# Nanobody mutations at the surface of an acyl carrier protein

A serine at the start of a helix, where acyl carrier proteins typically carry their phosphopantetheine arm, was the most distinctive residue of this site on a Caulobacterales acyl carrier protein. Beside it lay a hydrophobic patch bordered by glutamates. None of the nanobodies described here was made or assayed, and all structures and binding effects are predictions.

Target sequence: MAQMIPSDDELFDVISKEALIDRATLTREANLEDLGIASLDVISVLFEVEERYGIVVEAEELSDCKTLGELMDKLKDRAQAAASV

Starting nanobody: EVQLQASGGGLVQAGGSLRLSCAASGRIRYRLFDAWFRQAPGKEREFVTAIDVIYETTSYTDSVKGRFTISRDNAKNTVYLEMNSLKPEDTAVYYCATRDYTTGGSGKRPEDYGYWGQGTQVTVSS

Predicted structure:
């Protein structure tokens, strides 16, 4: 698969689609609660990331993320760990 | 099949404290809310508290606000209910419940939850 580690742009696209948020407003520094992303929409992002990239991150693993960048980094770190082996 | 196991109930005098725990026997994929409900004899099961798994935002029914605290230990995937300043009217069977992404609703009704524990008895004597 050509997408073992998603880029920031790919993750922004998934998040914009699943949470129905204008792609232009997404930044790594954005606070997740301030963006208004419901927990159900975050779970939809996790489900889509699992389907596209094979990355499995459970909802409770995100409880320490406050910014979108922190969430995205957790996804990318999980993908990178799988790819390096 | 995933089972929730609630524990920590008992008999305590008014003004006392108890800590309830709830652990799952297996993975509940994409948890949304964990909650506690209670049921006193002859009454309907009522909402006590819930915690959002991702944002950890909490809600409480008015009668327990300031006395009860819900929390999670993500490493153990366990939910707690710390109960302080207990009153005789808190006497009930306490049930933990978990909602995954497949169930709708506000999270304050029993039908909003798909996973339930067997309950643990809390008795507060005067």
């Amino acid at each position: 698969m050509a997408q073992m580690i998603p880029s920031d742009d790919e993750l922004f696209d998934v998040i914009s689609k699943e949470a129905l948020i204008d792609r232009a407003t997404l930044t790594r520094e954005a606070n997740l609660e301030d963006l208004g992303i419901a927990s159900l929409d975050v779970i939809s992002v996790l489900f889509e990331v699992e389907e596209r990239y094979g990355i499995v991150v459970e909802a409770e693993e995100l409880s320490d993320c406050k910014t979108l960048g922190e969430l995205m980094d957790k996804l990318k770190d999980r993908a990178q760990a799988a790819a390096s082996v | 099949e995933v089972q929730l196991q609630a524990s920590g109930g008992g008999l305590v005098q008014a003004g006392g404290s108890l800590r309830l725990s709830c652990a799952a026997s297996g993975r509940i994929r994409y948890r949304l809310f964990d909650a506690w409900f209670r049921q006193a004899p002859g009454k309907e099961r009522e909402f006590v508290t819930a915690i959002d798994v991702i944002y950890e935002t909490t809600s409480y029914t008015d009668s327990v606000k300031g006395r009860f605290t819900i929390s999670r230990d993500n490493a153990k995937n366990t939910v707690y209910l710390e109960m302080n300043s207990l009153k005789p009217e808190d006497t009930a069977v306490y049930y933990c419940a978990t909602r995954d992404y497949t169930t709708g609703g506000s999270g304050k009704r029993p039908e909003d939850y798909g996973y339930w524990g067997q309950g643990t008895q809390v008795t507060v004597s005067s």

Residues are numbered sequentially along each chain, not by an antibody scheme. In the starting model, CDR1 of the binder placed Tyr30 against target Ile43, Leu46 and Phe47, while its Arg27 and Arg29 paired with nearby glutamates. In CDR2, Asp52 hydrogen-bonded to the distinctive target serine, Ser39, and Val53, Ile54 and Tyr55 covered the adjoining surface. Tyr101 of CDR3 rested on target Ile43. Each mutant was built from and compared with the current lead, initially this starting design.

## Mutant 1

With valine in place of Glu56 and glutamine in place of Arg99, the binder showed a predicted gain and became the current lead. Val56 in CDR2 lay against target Ser63 as the glutamate had, and position 99 in CDR3 had no lasting target contact with either side chain. Elsewhere, binder Arg31 formed a salt bridge with target Glu60, and binder Leu32 reached target Leu40. Removing a negative charge near an acidic surface may have helped, but neither mutation was examined alone.

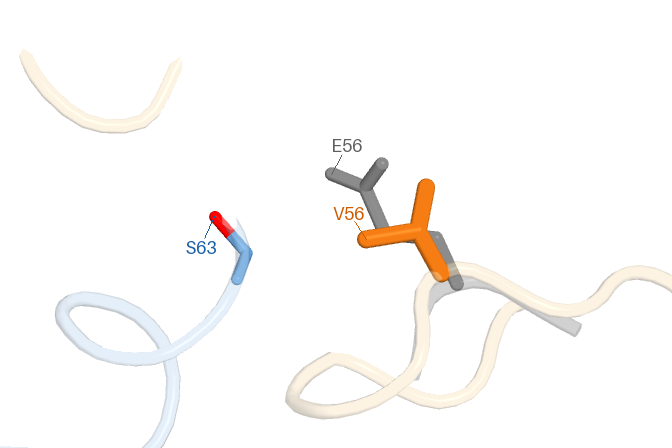
Valine in place of Glu56 beside target Ser63, with the old side chain gray, the new one orange and the target residue blue. Dashes in these pictures mark polar contacts in a single prediction; the text counts only contacts that most of the models share.

## Mutant 2

Aspartate in place of Tyr101 and aspartate in place of Ser106, both in CDR3, produced a large predicted loss. Tyr101 had covered target Ile43 and Phe47, whereas Asp101 held no steady contact, and position 106 stayed off the interface. Binder Tyr30 also withdrew from target Glu58, although binder Arg27 gained a salt bridge to Glu60. In this background, the lost packing may have outweighed the new ion pair.

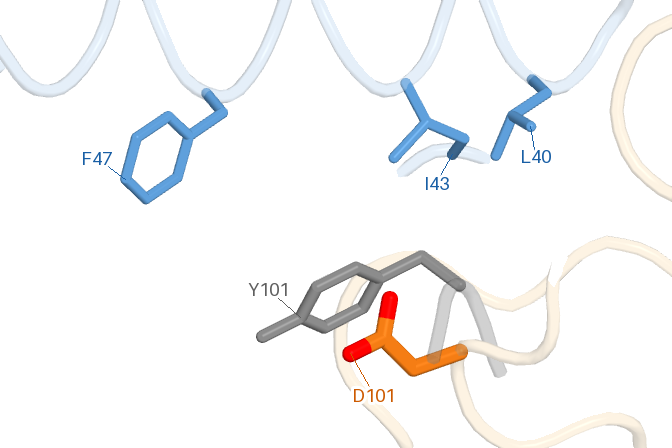
Aspartate in place of Tyr101, with target Leu40, Ile43 and Phe47.

## Mutant 3

For isoleucine in place of Arg29 with leucine in place of Tyr55, the predicted effect was strongly negative. Ile29 retained neither the arginine's contact with target Phe47 nor its salt bridge to Glu50. Tyr55 had leaned on target Leu32 and Glu33 and hydrogen-bonded to the Ile37 backbone, but Leu55 only grazed Ile37 and Ser39. Leucine's shorter reach and lack of a side-chain hydrogen-bond donor plausibly contributed.

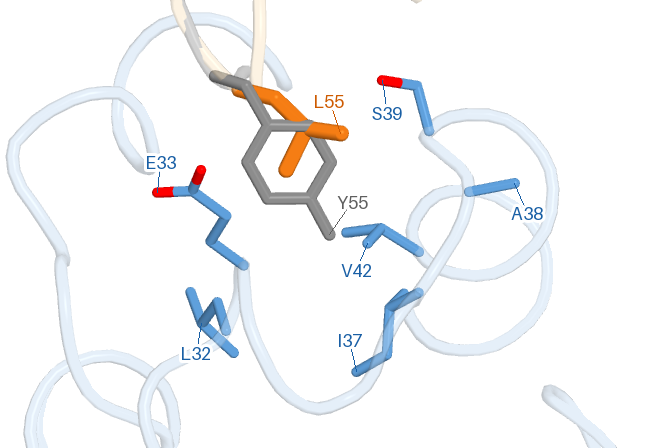
Leucine in place of Tyr55, near target Leu32, Glu33, Ile37 and Ser39.

## Mutant 4

Serine in place of Arg29, combined with leucine in place of Val53, gave a predicted loss. Ser29 gave up target Phe47 and Glu50 for a marginal contact with Glu58. In CDR2, Val53 had fitted against target Ala59 and Glu60, while Leu53 kept only Glu60. The longer side chain may have suited this spot less well, though its effect could not be separated from that of the serine.

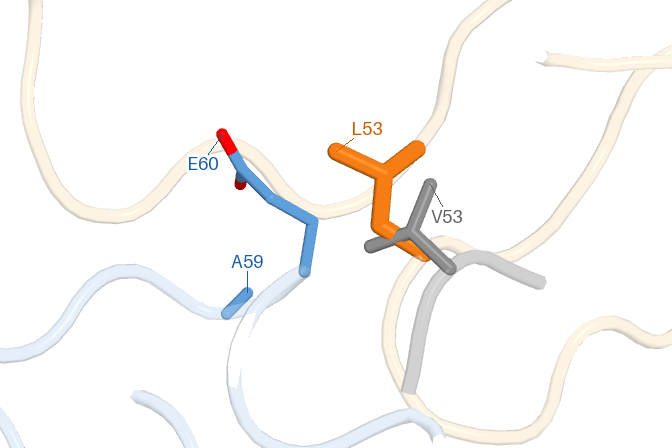
Leucine in place of Val53, beside target Ala59 and Glu60.

## Mutant 5

CDR1 received tyrosine in place of Arg29 and isoleucine in place of Tyr30, and the predicted loss was large. The nanobody could no longer be placed reliably on the target. In the current lead, Tyr30 spanned target Ile43, Leu46 and Phe47 and hydrogen-bonded to Glu50. Isoleucine offers neither a flat ring nor a hydroxyl, and a tyrosine at the neighboring position apparently did not compensate.

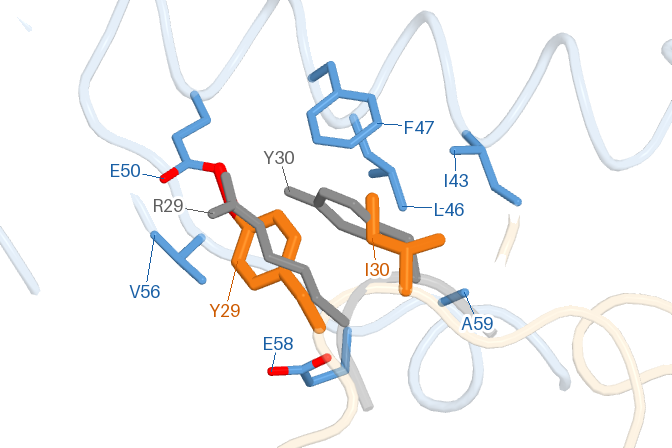
Isoleucine in place of Tyr30 and tyrosine in place of Arg29, with target Ile43, Leu46, Phe47, Glu50 and Glu58.

## Mutant 6

This mutant carried tyrosine in place of Arg29, phenylalanine in place of Tyr30 and aspartate in place of Val56. Its predicted effect was strongly negative, and its binding geometry was too uncertain to assign contacts. Phenylalanine kept the ring but lacked the hydroxyl for bonding to target Glu50, while Asp56 returned a negative charge to the position facing target Ser63. Either mutation, or the Tyr29 shared with mutant 5, could have been responsible.

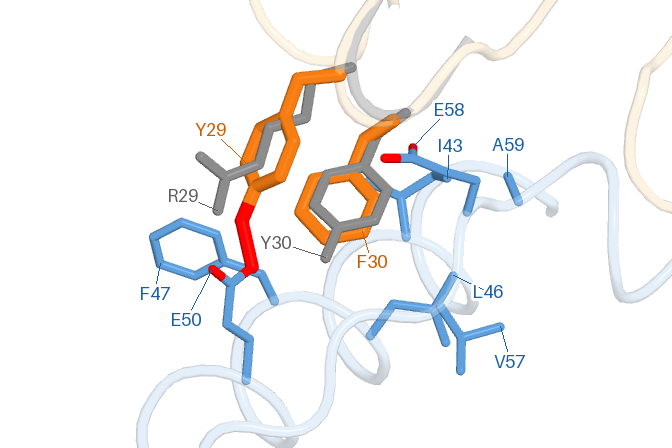
Phenylalanine in place of Tyr30 and tyrosine in place of Arg29, near target Ile43, Leu46, Phe47, Glu50 and Glu58.

## Mutant 7

Glutamine in place of Arg29 and histidine in place of Phe33 had a positive predicted effect, and both CDR1 mutations passed into the current lead. Gln29 hydrogen-bonded to target Glu50, replacing the arginine's salt bridge and giving up its contact with Phe47. A positive charge therefore seemed dispensable here. Position 33 did not engage the target steadily before or after, so the contacts left the gain unexplained.

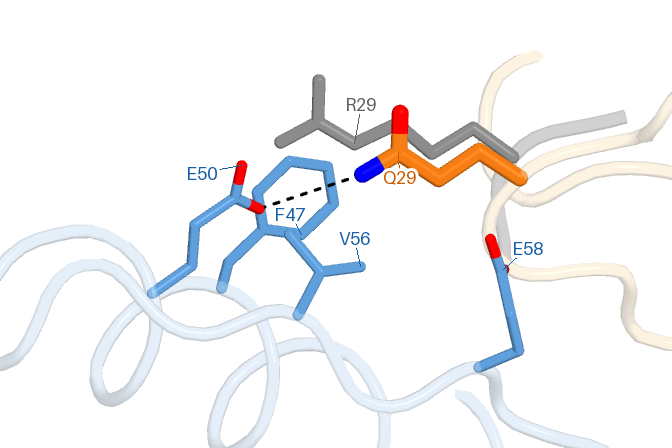
Glutamine in place of Arg29, with target Phe47, Glu50, Val56 and Glu58.

## Mutant 8

Proline in place of Gln29, aspartate in place of Tyr101 and aspartate in place of Ser106 together brought a predicted gain, making this mutant the current lead. Pro29 lost the hydrogen bond to target Glu50 and merely brushed Glu58. Asp101 kept contact with target Ile43 but not Phe47, and Asp106 had no steady partner. Binder Tyr30 also lost its backbone hydrogen bond to target Glu58, and binder Leu32 left Ile43.

These sparser contacts did not account for the gain. The same aspartates had given a large predicted loss in mutant 2, so their effect probably depended on CDR1, which now held Pro29 and His33. Proline restricts backbone motion and may have steadied that loop.

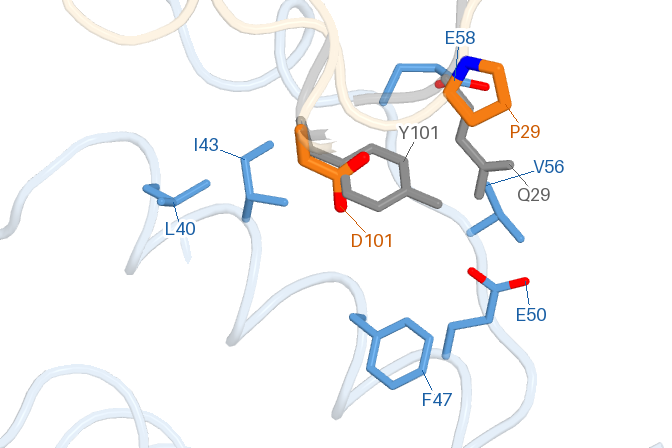
Aspartate in place of Tyr101 and proline in place of Gln29, with target Leu40, Ile43, Phe47, Glu50 and Glu58.

## Mutant 9

Arginine in place of Gln99 and tyrosine in place of Asp101, both reversions in CDR3, had a negative predicted effect. Tyr101 touched target Ile43 as the aspartate had, and position 99 still lacked a steady contact. Binder Tyr30 recovered its backbone bond to target Glu58 and binder Leu32 returned to Ile43, but the current lead's salt bridge from framework Arg72 to target Glu60 disappeared. This mixed exchange offered no clear explanation.

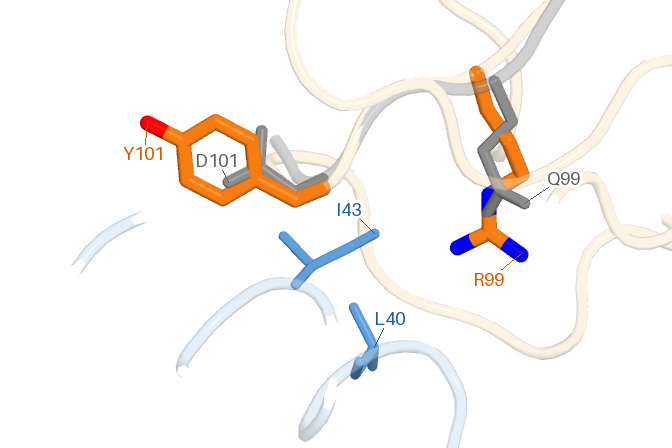
Tyrosine in place of Asp101 and arginine in place of Gln99, with target Leu40 and Ile43.

## Mutant 10

In CDR2, leucine in place of Val53 and glutamine in place of Val56 led to a large predicted loss. Gln56 still met target Ser63, but Leu53 lost target Ala59, as in mutant 4. Binder Ile54 also parted from target Ile43, binder Arg27 stopped packing against Glu58, and the framework salt bridge to Glu60 broke. The repeated loss of Ala59 suggested that compact valine seated the loop better, although leucine was never introduced alone.

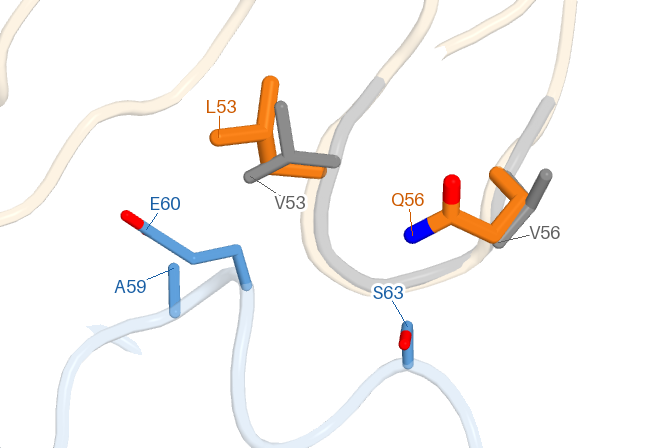
Leucine in place of Val53 and glutamine in place of Val56, beside target Ala59, Glu60 and Ser63.

## Mutant 11

With histidine in place of Val53 and methionine in place of Ile54, the predicted effect was strongly negative. No dependable arrangement of the complex emerged. Ile54 had nestled among target Ser39, Val42, Ile43 and Ala59, with Val53 alongside on Ala59 and Glu60. A polar ring and a long, flexible chain may have matched this surface poorly compared with the β-branched pair.

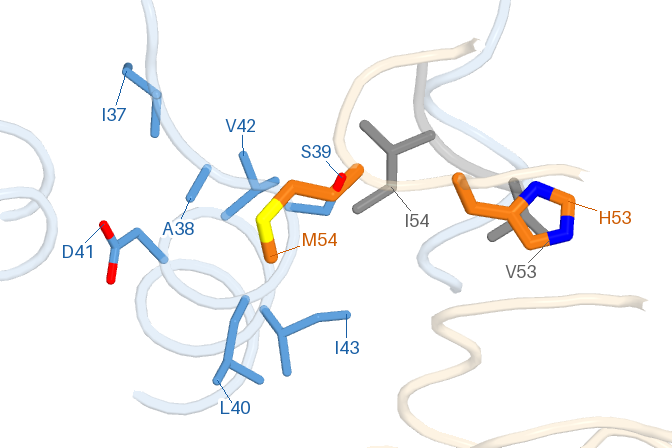
Methionine in place of Ile54 and histidine in place of Val53, overlaid on the current lead's pose near target Ser39, Val42 and Ile43.

## Mutant 12

Glutamine in place of binder Leu32 and serine in place of Tyr55 resulted in a large predicted loss. The CDR1 leucine had lain against target Ser39 and Leu40, whereas the glutamine shifted to Ile43. Ser55 only skimmed target Ser39, abandoning target Leu32 and Ile37. Binder Val56 and Asp101 lost their contacts too. Serine has a hydroxyl, but was probably too short to deliver it to the Ile37 backbone.

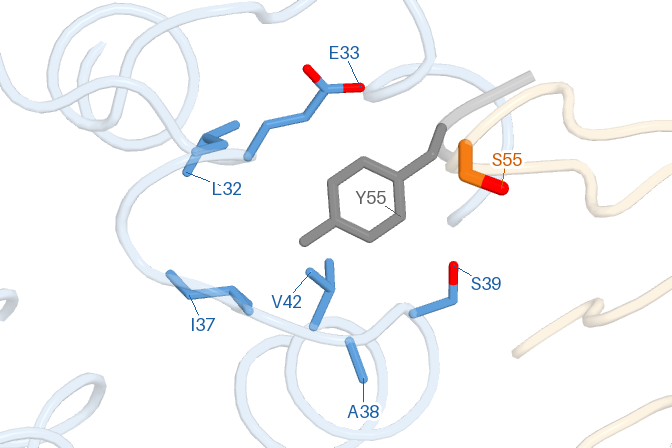
Serine in place of Tyr55, with target Leu32, Ile37 and Ser39.

## Mutant 13

The binder next carried histidine in place of Leu32 and arginine in place of Tyr55. A large predicted loss followed, and the model left the nanobody's position unresolved. The original residues had faced the nonpolar target side chains Leu40, Leu32 and Ile37. Burying more polar groups there was likely unfavorable, even though arginine complemented the target's overall negative charge.

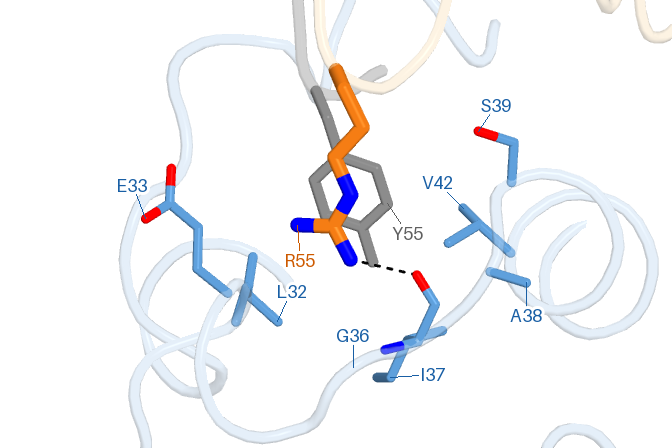
Arginine in place of Tyr55, near target Leu32, Glu33, Ile37 and Ser39.

## Mutant 14

Asparagine in place of Val53 and isoleucine in place of Tyr55 had a strongly negative predicted effect. The docking was too uncertain for new contacts to be read. Asparagine put a polar amide where valine had met target Ala59, and the isoleucine side chain could not hydrogen-bond to the target Ile37 backbone. Together with mutant 3, this suggested that hydrophobicity alone was insufficient at position 55.

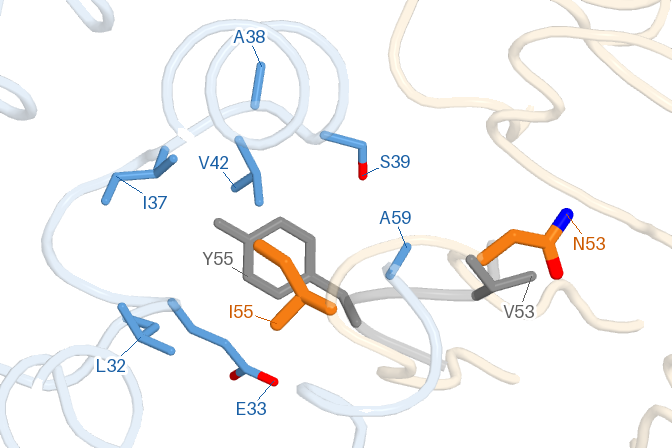
Isoleucine in place of Tyr55 and asparagine in place of Val53, with target Leu32, Ile37, Ser39 and Ala59.

## Mutant 15

When CDR1 held valine in place of Tyr30 and threonine in place of Leu32, the predicted loss was large. The model gave no trustworthy binding orientation. Both replacements were smaller, and presumably covered less of the target helix at Leu40, Ile43 and Phe47. Valine also had no means of keeping the tyrosine's hydrogen bond to target Glu50.

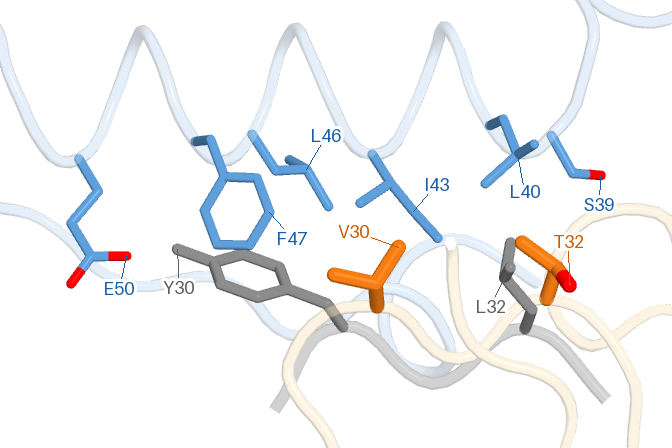
Valine in place of Tyr30 and threonine in place of binder Leu32, with target Ser39, Leu40, Ile43, Phe47 and Glu50.

## Mutant 16

Phenylalanine in place of Tyr30, serine in place of Asp52 and phenylalanine in place of Tyr55 amounted to a large predicted loss. Phe30 kept target Ile43 but lost Phe47 and Glu50, and Ser52 no longer hydrogen-bonded to target Ser39. Phe55 lay against target Ile37, Ser39 and Val42 without bonding to the backbone, and the framework salt bridge to Glu60 vanished. Since both rings still made contact, the missing polar interactions were a likely cause, though none could be singled out.

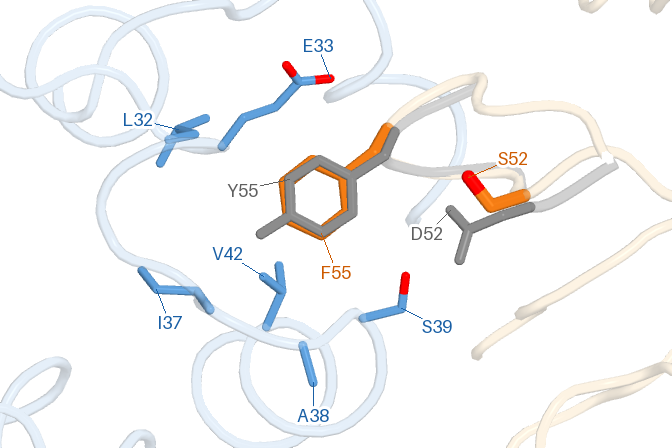
Phenylalanine in place of Tyr55 and serine in place of Asp52, near target Leu32, Ile37, Ser39 and Val42.

## Mutant 17

For lysine in place of Arg31 and tryptophan in place of Tyr55, the predicted effect was negative. Lys31 in CDR1 preserved the salt bridge to target Glu60. Trp55 retained target Leu32 and Ile37, including the backbone hydrogen bond, and added contact with Val42 and a hydrogen bond to Ser39. These local contacts did not explain the loss, which may have involved the disappearance of binder Arg72's salt bridge to Glu60.

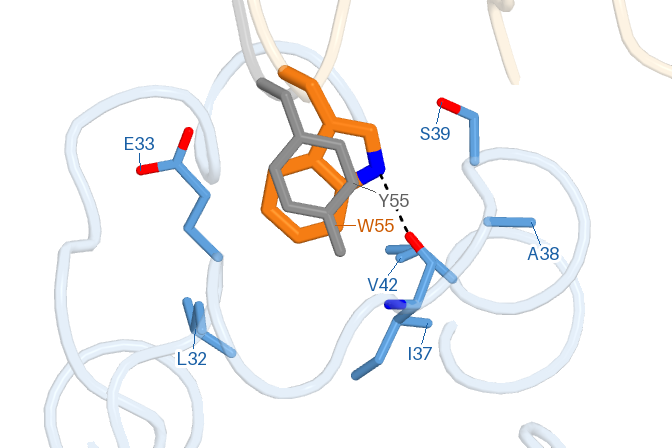
Tryptophan in place of Tyr55, with target Leu32, Ile37, Ser39 and Val42.

## The resulting design

Mutant 8 was the best design overall, with a large predicted gain over the start. It carried proline in place of Arg29, histidine in place of Phe33, valine in place of Glu56, glutamine in place of Arg99, and aspartate in place of both Tyr101 and Ser106.

Final nanobody: EVQLQASGGGLVQAGGSLRLSCAASGRIPYRLHDAWFRQAPGKEREFVTAIDVIYVTTSYTDSVKGRFTISRDNAKNTVYLEMNSLKPEDTAVYYCATQDDTTGGDGKRPEDYGYWGQGTQVTVSS

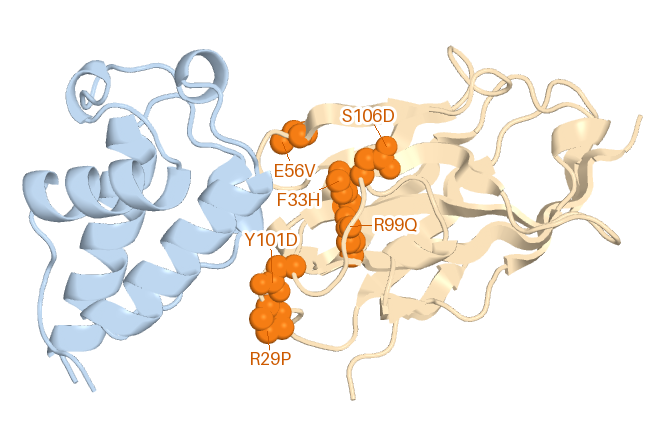
The final complex, with the target pale blue, the binder pale orange and side chains that differ from the start as orange spheres.

## What the target wants from a binder

The predictions favored an interface carried by CDR1 and CDR2, with tyrosines that combined packing and hydrogen bonding. Binder Tyr30 covered target Ile43 and Phe47 while bonding to Glu50, and binder Tyr55 covered target Leu32 and Ile37 while bonding to the Ile37 backbone. The binder's aliphatic Leu32, Val53 and Ile54 fitted the surface around target Leu40, Val42, Ile43 and Ala59, and its Asp52 bonded to Ser39. At the acidic rim, binder Arg27 paired with target Glu58, and binder Arg31 and Arg72 with Glu60.

Predicted gains came from combinations of peripheral binder mutations, including uncharged residues at 29, 56 and 99, while the aspartates at 101 and 106 were favored in only one of two backgrounds. Because mutations always came in groups, preferences at single positions remain inferences. With that limit, the predictions argued against shrinking either tyrosine or removing its hydroxyl, placing polar residues at binder positions 32 and 53, or lengthening the side chains at 53 and 54.